User: The target is a bacterial DinB-like domain-containing protein, and the binder is a nanobody. How does the starting design sit on it?

Target: MTITLKDILKDHVRTMHGIIRKVIDDITEEESMRTIGSSPNHIKWQTGHLVFAAMLAGGALGAEMHPPEGWDKLFGRGAEPPDKQKHFPPMAQLRAQLYDFQAQIVSQIESVAEDRLTTRRQISGTWEDTPLNAVLFLCGHDFYHCGQIAMIRHDLGRERSFG

Starting nanobody: QVQLQESGGGLVQAGDSLRLSCAASGRGFSSYAVGWFRQAPGKEREFVAASGGGTLYADSVKGRFTISRNNAKNTVYLQMNSLKPEDTAVYYCVASRDSPRFLARLGAELGYWGQGTQVTVSS

Predicted structure:
């Protein structure tokens, strides 16, 4: 019985997707916009940022994934000024988009040619790497943001205790 | 949020030094990783250096370039020594709410970019 690179990658990715869901799935619209500390990224921004990271992971695997029009100005390159009350999508919409991209990533891992996974190619800008290593690096990026979200969640629970 | 303005570019000879500045306006500067990318004609945008919770340099510039940061002045500097013709590019200041390691790989797609300043190194 031989475990493949695809099996290992898929298991790692699904584990990370499960952690992300655990920290964002129950966040209300109001909680999603709170900022805590001197300058923390609020959960809504972090969720949208992860949609774009998922797009990069999908691209590395050969899947073209397209966030909704206008989201690049909120979460991608050239992010908009801070009139966040008028421009951010609902948290439910952000979660739905992220979960959809996550499902597409798992599906693409199942179909991608194994020699594509291990052959160096351009990932983003001048970053050259194997798609395997690029997706694993982006899992680390996901985990980084999950840690920040978890701290915000903890602080939100304390705020409700005082309410 | 953050508006970025680069300055200090120019025309110099190989072996010379230049110091680039990136002035940021807006609140929360200390919470951003800020760094430099460059783009030569016909080439992809290339990571140069970043400062945040630590510093990170591209291999092509290690030992020659130094990034520094003054949070009180909301300014990041790139000291470029021993310049080579291959350093000719538009240099962009880039900010991100990610760490410097993530800015290095993801900043081309996910960072907030200034307008750029031209550096030309003649042989």
């Amino acid at each position: 019985m031989t475990i493949t690179l695809k099996d290992i990658l898929k298991d790692h990715v699904r584990t990370m997707h499960g952690i992300i869901r655990k920290v964002i799935d129950d966040i209300t619209e109001e909680e999603s916009m709170r900022t805590i500390g001197s300058s923390p990224n609020h959960i809504k921004w972090q969720t949208g940022h992860l949609v774009f990271a998922a797009m990069l992971a999908g691209g590395a695997l050969g899947a073209e994934m397209h966030p909704p029009e206008g989201w690049d100005k909120l979460f991608g390159r050239g992010a908009e000024p801070p009139d966040k009350q008028k421009h951010f999508p609902p948290m439910a919409q952000l979660r739905a988009q992220l979960y959809d991209f996550q499902a597409q990533i798992v599906s693409q891992i199942e179909s991608v040619a194994e020699d594509r996974l291990t052959t160096r190619r351009q990932i983003s800008g001048t970053w050259e790497d194997t798609p395997l290593n690029a997706v694993l690096f982006l899992c680390g990026h996901d985990f980084y943001h999950c840690g920040q979200i978890a701290m915000i969640r903890h602080d939100l629970g304390r705020e409700r205790s005082f309410g | 949020q953050v508006q970025l303005q680069e300055s200090g570019g120019g025309l110099v000879q190989a072996g010379d030094s230049l110091r680039l500045s990136c002035a940021a306006s807006g609140r929360g500067f200390s919470s951003y990783a800020v760094g430099w990318f460059r783009q030569a004609p016909g080439k992809e945008r290339e990571f140069v250096a970043a400062s945040g919770g630590g510093t990170l340099y591209a291999d092509s510039v290690k030992g020659r370039f130094t990034i520094s940061r003054n949070n009180a002045k909301n300014t990041v500097y790139l000291q470029m020594n021993s310049l080579k013709p291959e350093d000719t590019a538009v240099y962009y200041c880039v900010a991100s709410r990610d760490s410097p390691r993530f800015l290095a790989r993801l900043g081309a797609e996910l960072g907030y970019w200034g307008q750029g300043t031209q550096v030309t190194v003649s042989s």

Expert: Mostly through its CDR3 loop. Binder D98 hydrogen-bonds to the target's H49, H141 and H145, while binder F102, L106 and L110 lie against neighbouring helical surfaces. Numbering is sequential along each chain, with no antibody scheme. All structures and binding effects here are computed, not measured.

User: Binder S31 rests on target S39, and D98 bonds to those histidines. Is S31→D + D98→N predicted to favour binding or disfavour it?

Expert: It strongly disfavours it. The model cannot place this design reliably. Losing the charge beside the histidines is a plausible cause, but either mutation could be responsible.

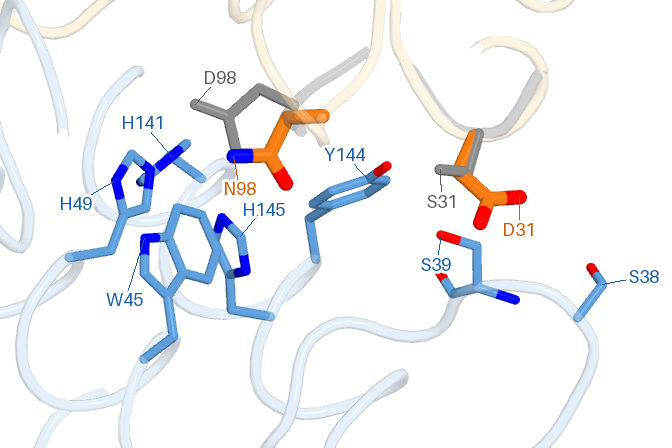
S31→D + D98→N overlaid on the starting pose near target S39, H49, H141 and H145, with old side chains gray, new ones orange and target residues blue. The close-ups each come from a single predicted structure, whose polar contacts are dashed; the text follows the consensus of the predictions, so the two can differ.

User: Binder R97 bonds to target N41 and touches W45, while L110 contacts target H49 and F52. Would R97→S + L110→F be a stronger or weaker candidate?

Expert: Much stronger, by prediction, and it becomes the current lead. S97 keeps both partners and adds a backbone hydrogen bond to target Y144. F110 also reaches target A53 and L56, and binder E109 gains a salt bridge with target R77. The ring may fill its hydrophobic site better, though the mutations' shares cannot be separated.

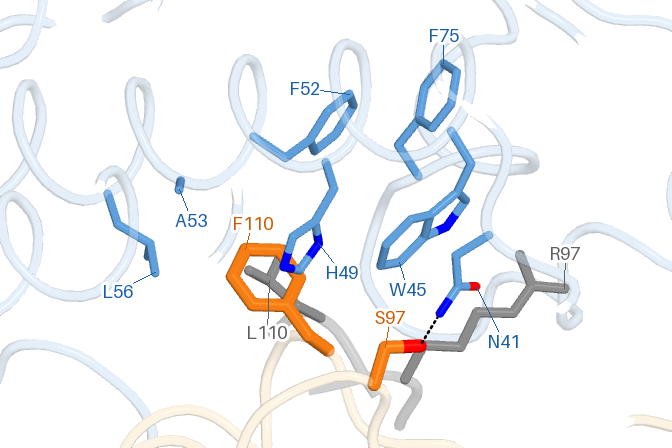
R97→S + L110→F beside target N41, W45, H49, F52, A53 and L56.

User: Binder L106 sits against target W127, L138 and H141. What's the likely effect of L106→I?

Expert: Likely a loss in binding. Isoleucine keeps W127 and H141 but misses L138, perhaps because branching nearer the backbone suits this spot less well.

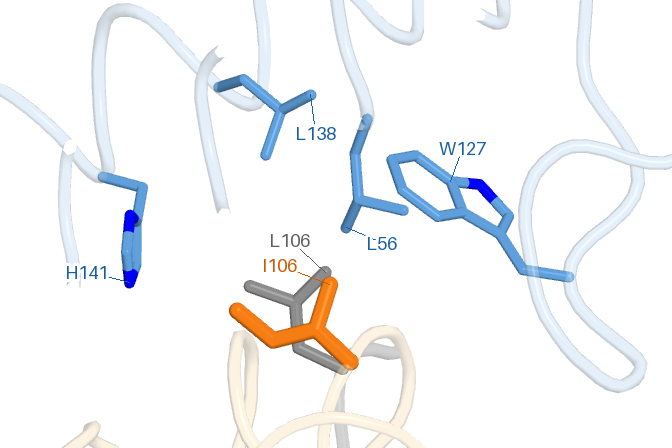
L106→I among target W127, L138 and H141.

User: Binder D98 still bonds to the target histidines. With D98→N alone, is binding predicted to be tighter than the current lead's?

Expert: No, far less tight, and no dependable pose emerges. Asparagine is nearly the same size, so the histidines probably need the carboxylate's charge and accepting oxygens.

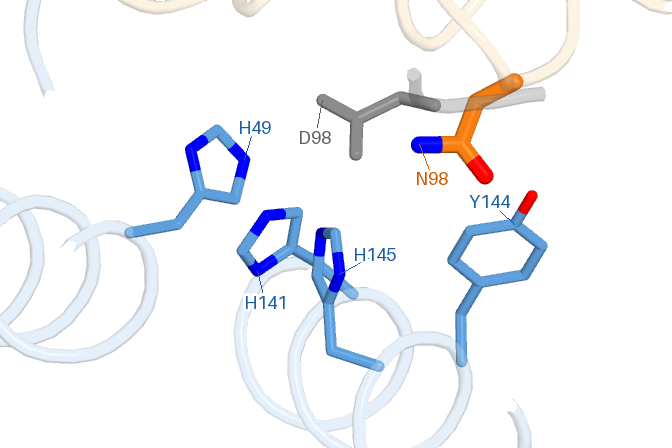
D98→N beside target H49, H141 and H145.

User: Binder R27 bonds to target T35 and the backbone of S38 and S39, and touches P40. Binder F102 lies on target F137, G140, H141 and Y144. Do the predictions favour R27→L + F102→I?

Expert: They heavily disfavour it, leaving the binder's position uncertain. Polar contacts and an aromatic ring go together, so neither can be singled out.

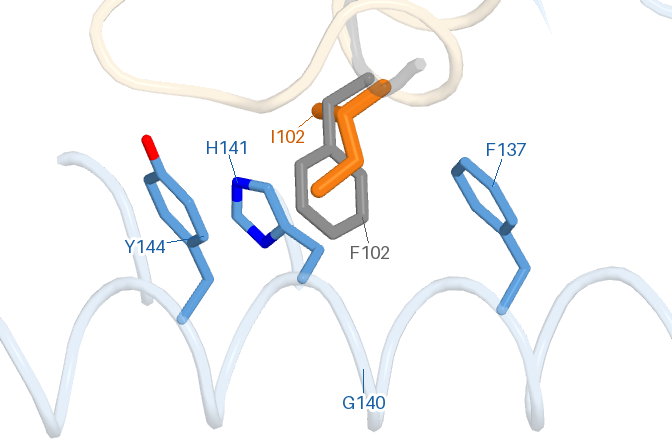
F102→I near target F137, G140, H141 and Y144.

User: Would R27→K, changing only that binder arginine by the target's T35 to P40 stretch, make a stronger or weaker candidate?

Expert: Neither; it is predicted to be about equivalent, and the current lead stays. Lysine makes no persistent target contact, so the arginine's bonds seem dispensable. That casts suspicion on F102→I in the previous design.

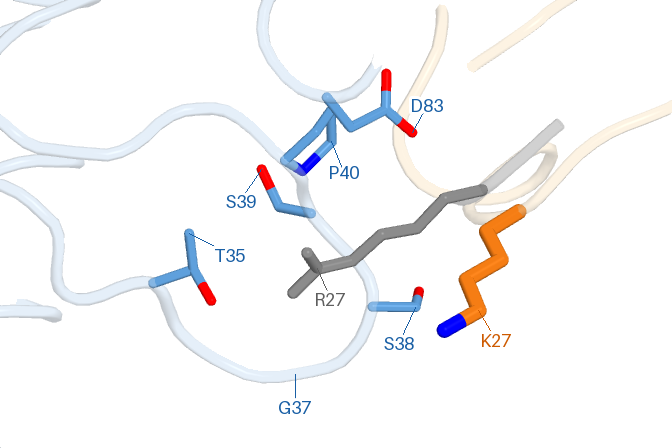
R27→K near target T35, S38, S39 and P40.

User: Binder S97 contacts target N41, W45 and Y144, and F110 covers target H49, F52, A53 and L56. What's the likely effect of S97→M + F110→L?

Expert: Binding likely weakens. M97 touches N41 without hydrogen-bonding to it, and L110 falls short of L56. Salt bridges from binder R105 to target D129 and binder E109 to target R77 also disappear. Poorer filling at 110 could contribute, but position 97 changes too.

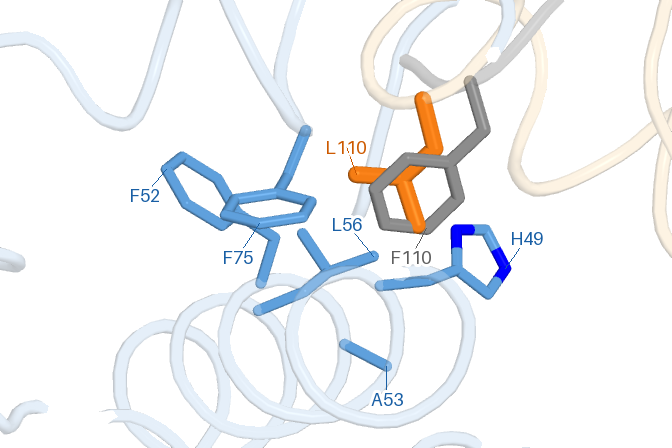
F110→L beside target H49, F52, A53 and L56.

User: Starting from that same binder F110 site, is F110→Y modelled as binding more tightly than the current lead?

Expert: No, less tightly. Tyrosine leaves the site for target G76 and R77, and binder L106 loses target L138 and H141. The added hydroxyl probably fits poorly in a largely nonpolar space.

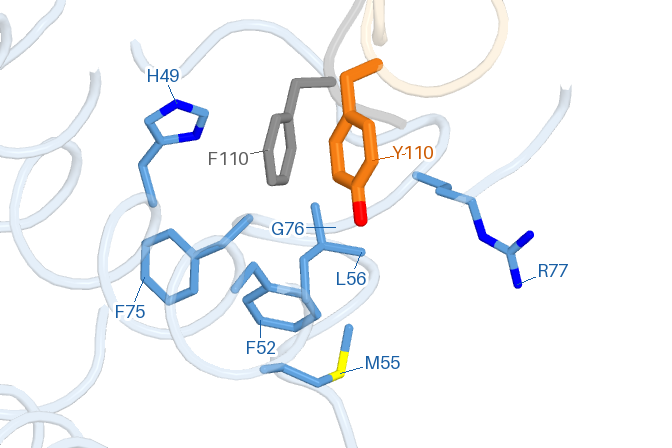
F110→Y with target H49, F52, L56, G76 and R77.

User: Binder Y112 rests on target E80 and P81. Is Y112→R expected to favour binding or disfavour it?

Expert: It disfavours it by a wide margin. Arginine bonds to the backbone of target G78 but gives up the packing, and binder E109 loses its salt bridge. A flat ring may suit the proline surface better than a flexible charged chain.

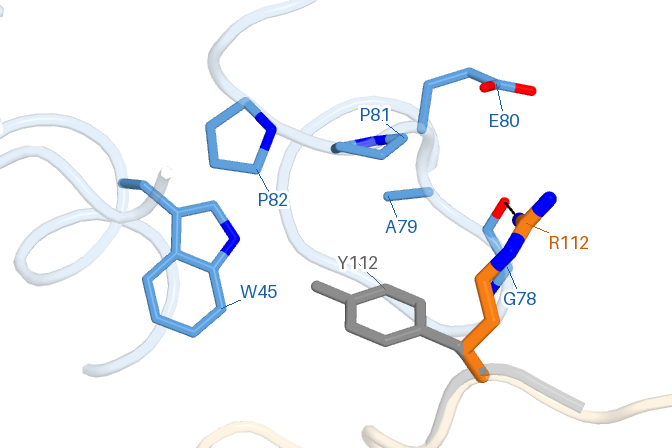
Y112→R beside target G78, E80 and P81.

User: Binder F102 meets target F137, G140, H141 and Y144, with L106 nearby on target W127, L138 and H141. Is F102→I + L106→W a stronger or weaker prospect?

Expert: Far weaker, the predictions suggest, with no trustworthy placement. Moving the aromatic bulk along the loop may leave one site underfilled and the other crowded, though either mutation might suffice.

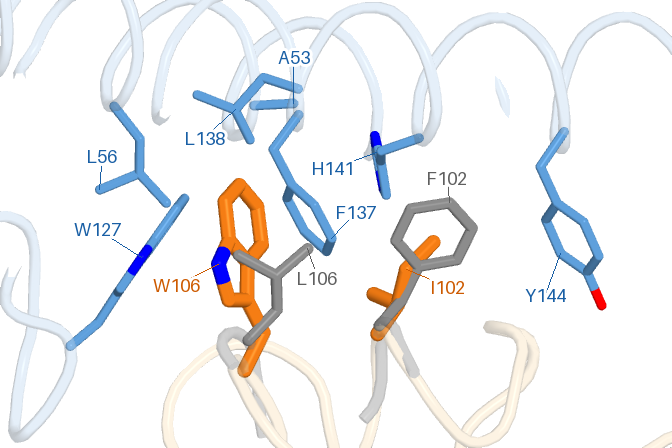
F102→I + L106→W among target W127, F137, L138, H141 and Y144.

User: Binder S99 leans on target Y144. What's the likely effect of S99→G?

Expert: Likely a gain in binding, making this the current lead. G99 forms a backbone hydrogen bond to Y144 as binder S97 loses its own. Binder D98 now also packs against target H141, and L106 reaches target F137. Glycine's flexibility may let the loop settle closer.

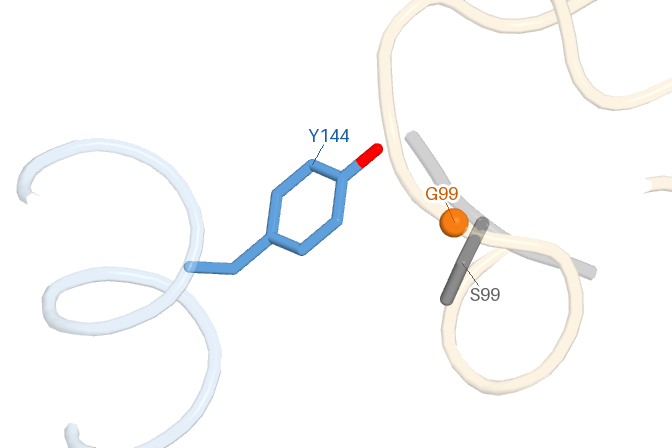
S99→G beside target Y144.

User: Binder E109 touches target L56, forms a salt bridge with R77 and bonds to S124. Is E109→P predicted to bind more tightly than the current lead?

Expert: No, much less tightly. Proline retains L56 and has a backbone hydrogen bond with R77, but the salt bridge and S124 bond vanish. Those losses, and perhaps a stiffer loop, could explain it.

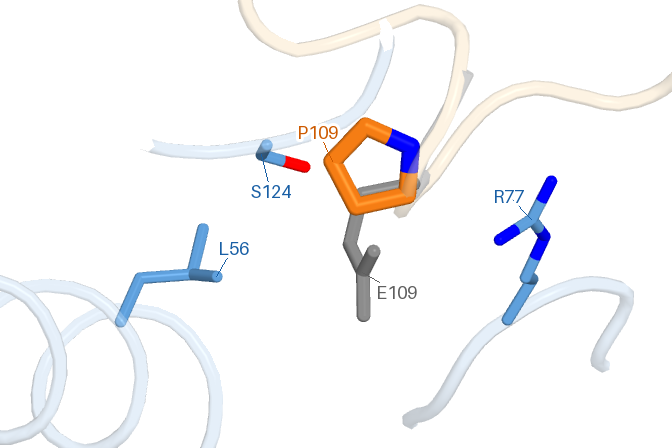
E109→P near target L56, R77 and S124.

User: Back to binder F102, on target F137, G140, H141 and Y144. Does F102→L alone favour predicted binding or disfavour it?

Expert: It sharply disfavours it, and the pose becomes unreliable. As with both isoleucine designs, hydrophobicity seems insufficient. A broad ring probably fits best over the glycine and among the target's aromatics.

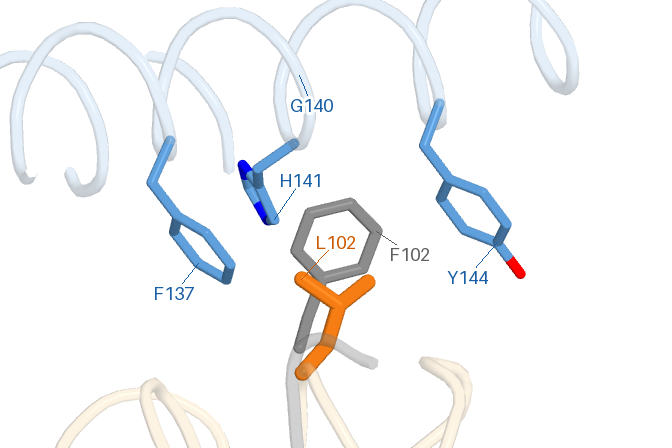
F102→L against target F137, G140, H141 and Y144.

User: Would Y112→E, replacing the binder ring on target E80 and P81, give a stronger or weaker candidate?

Expert: A much weaker one, as modelled. Glutamate shifts to target R77 and the G78 backbone, and binder Q1 loses target D83 and K84. Both charges fare badly here, which points to the missing ring.

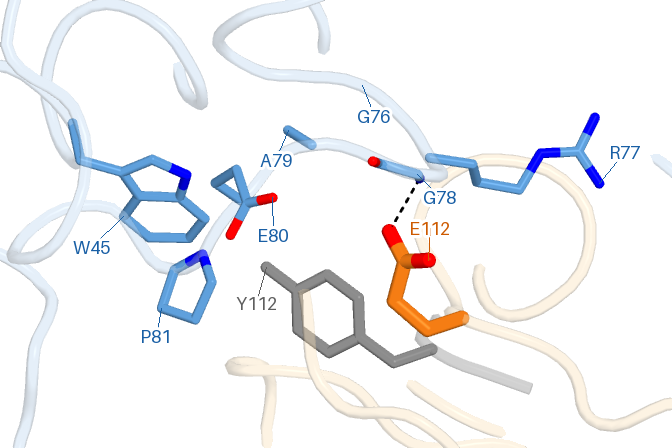
Y112→E near target R77, G78, E80 and P81.

User: What's the likely effect of F110→D, where the binder contacts target H49, F52, A53 and L56?

Expert: Likely a large loss, with no credible pose. Aspartate would probably leave the site underfilled and bury a charge against nonpolar side chains.

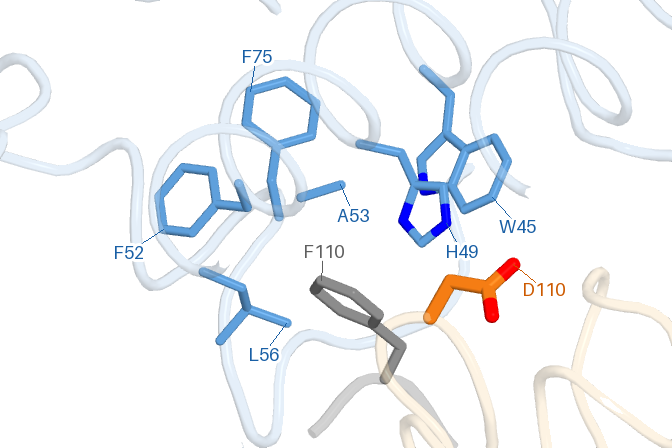
F110→D overlaid on the current lead's pose near target H49, F52, A53 and L56.

User: Binder A108 only grazes target R77 and G125. Is A108→E expected to bind more tightly than the current lead?

Expert: Yes, more tightly in the predictions, and it takes over as the current lead. Glutamate lies along target G125 and T126, hydrogen-bonding to the threonine's side chain and backbone. Its length apparently reaches polar groups that alanine cannot.

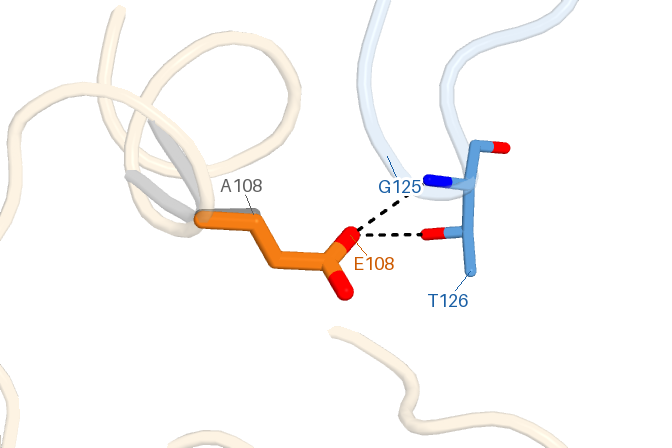
A108→E beside target G125 and T126.

User: Binder L106 now touches target W127, F137, L138 and H141. Do the predictions favour L106→W by itself?

Expert: They disfavour it strongly, and the binder finds no convincing position. Tryptophan is probably too bulky. Together with the isoleucine result, this suggests a site selective for both size and shape.

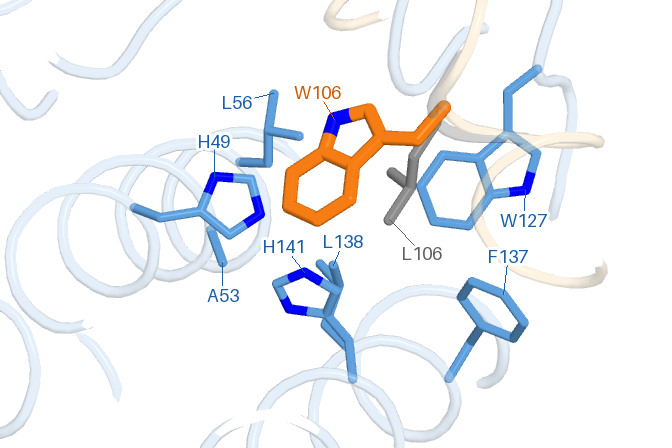
L106→W among target W127, F137, L138 and H141.

User: Binder D98 bonds to target H49, H141 and H145 and packs against H141. Would D98→L be a stronger or weaker candidate?

Expert: Far weaker, by prediction, and its placement is unresolved. Leucine offers neither charge nor side-chain hydrogen bonds. Like asparagine, it suggests that the carboxylate is what matters.

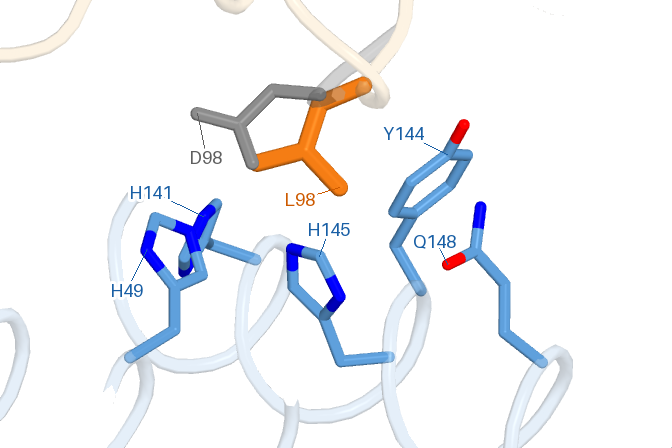
D98→L overlaid on the current lead's pose near target H49, H141 and H145.

User: Which design comes out best overall?

Expert: The one carrying R97→S + S99→G + A108→E + L110→F. It is predicted to bind far better than the start, with a confidently modelled interface.

Final nanobody: QVQLQESGGGLVQAGDSLRLSCAASGRGFSSYAVGWFRQAPGKEREFVAASGGGTLYADSVKGRFTISRNNAKNTVYLQMNSLKPEDTAVYYCVASSDGPRFLARLGEEFGYWGQGTQVTVSS

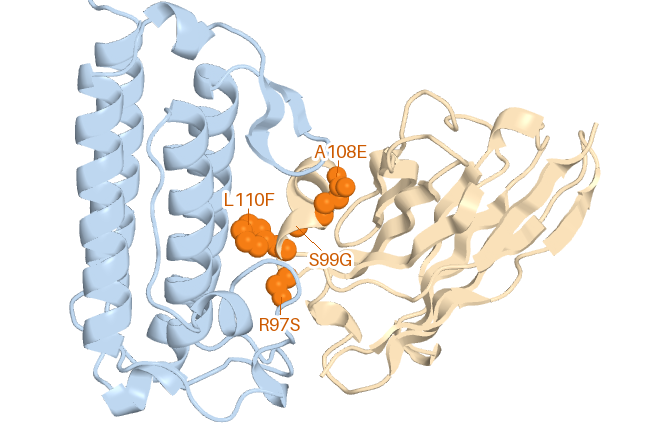
The whole final complex, with the target pale blue, the binder pale orange and side chains that differ from the start as orange spheres.

User: So what does this target want from a binder?

Expert: The predictions favour a CDR3 that sets aspartate 98 against the target's H49, H141 and H145, surrounded by closely fitted hydrophobic groups. These are phenylalanine 102 by target F137 and Y144, leucine 106 by target W127 and L138, and phenylalanine 110 by target F52 and L56.

Around that core, they favour tyrosine 112 on target E80 and P81, glutamate 109 for target R77 and S124, glutamate 108 for target T126, and glycine 99 near target Y144. Serine 97 belongs to the best design, but its own contribution is never isolated. Binder position 27 tolerates lysine.

They argue against removing the charge at binder position 98, replacing the ring at 102 with an aliphatic chain, or putting isoleucine or tryptophan at 106. Proline at 109, a hydroxyl or acid at 110, and either charge in place of the ring at 112 are also predicted to weaken binding.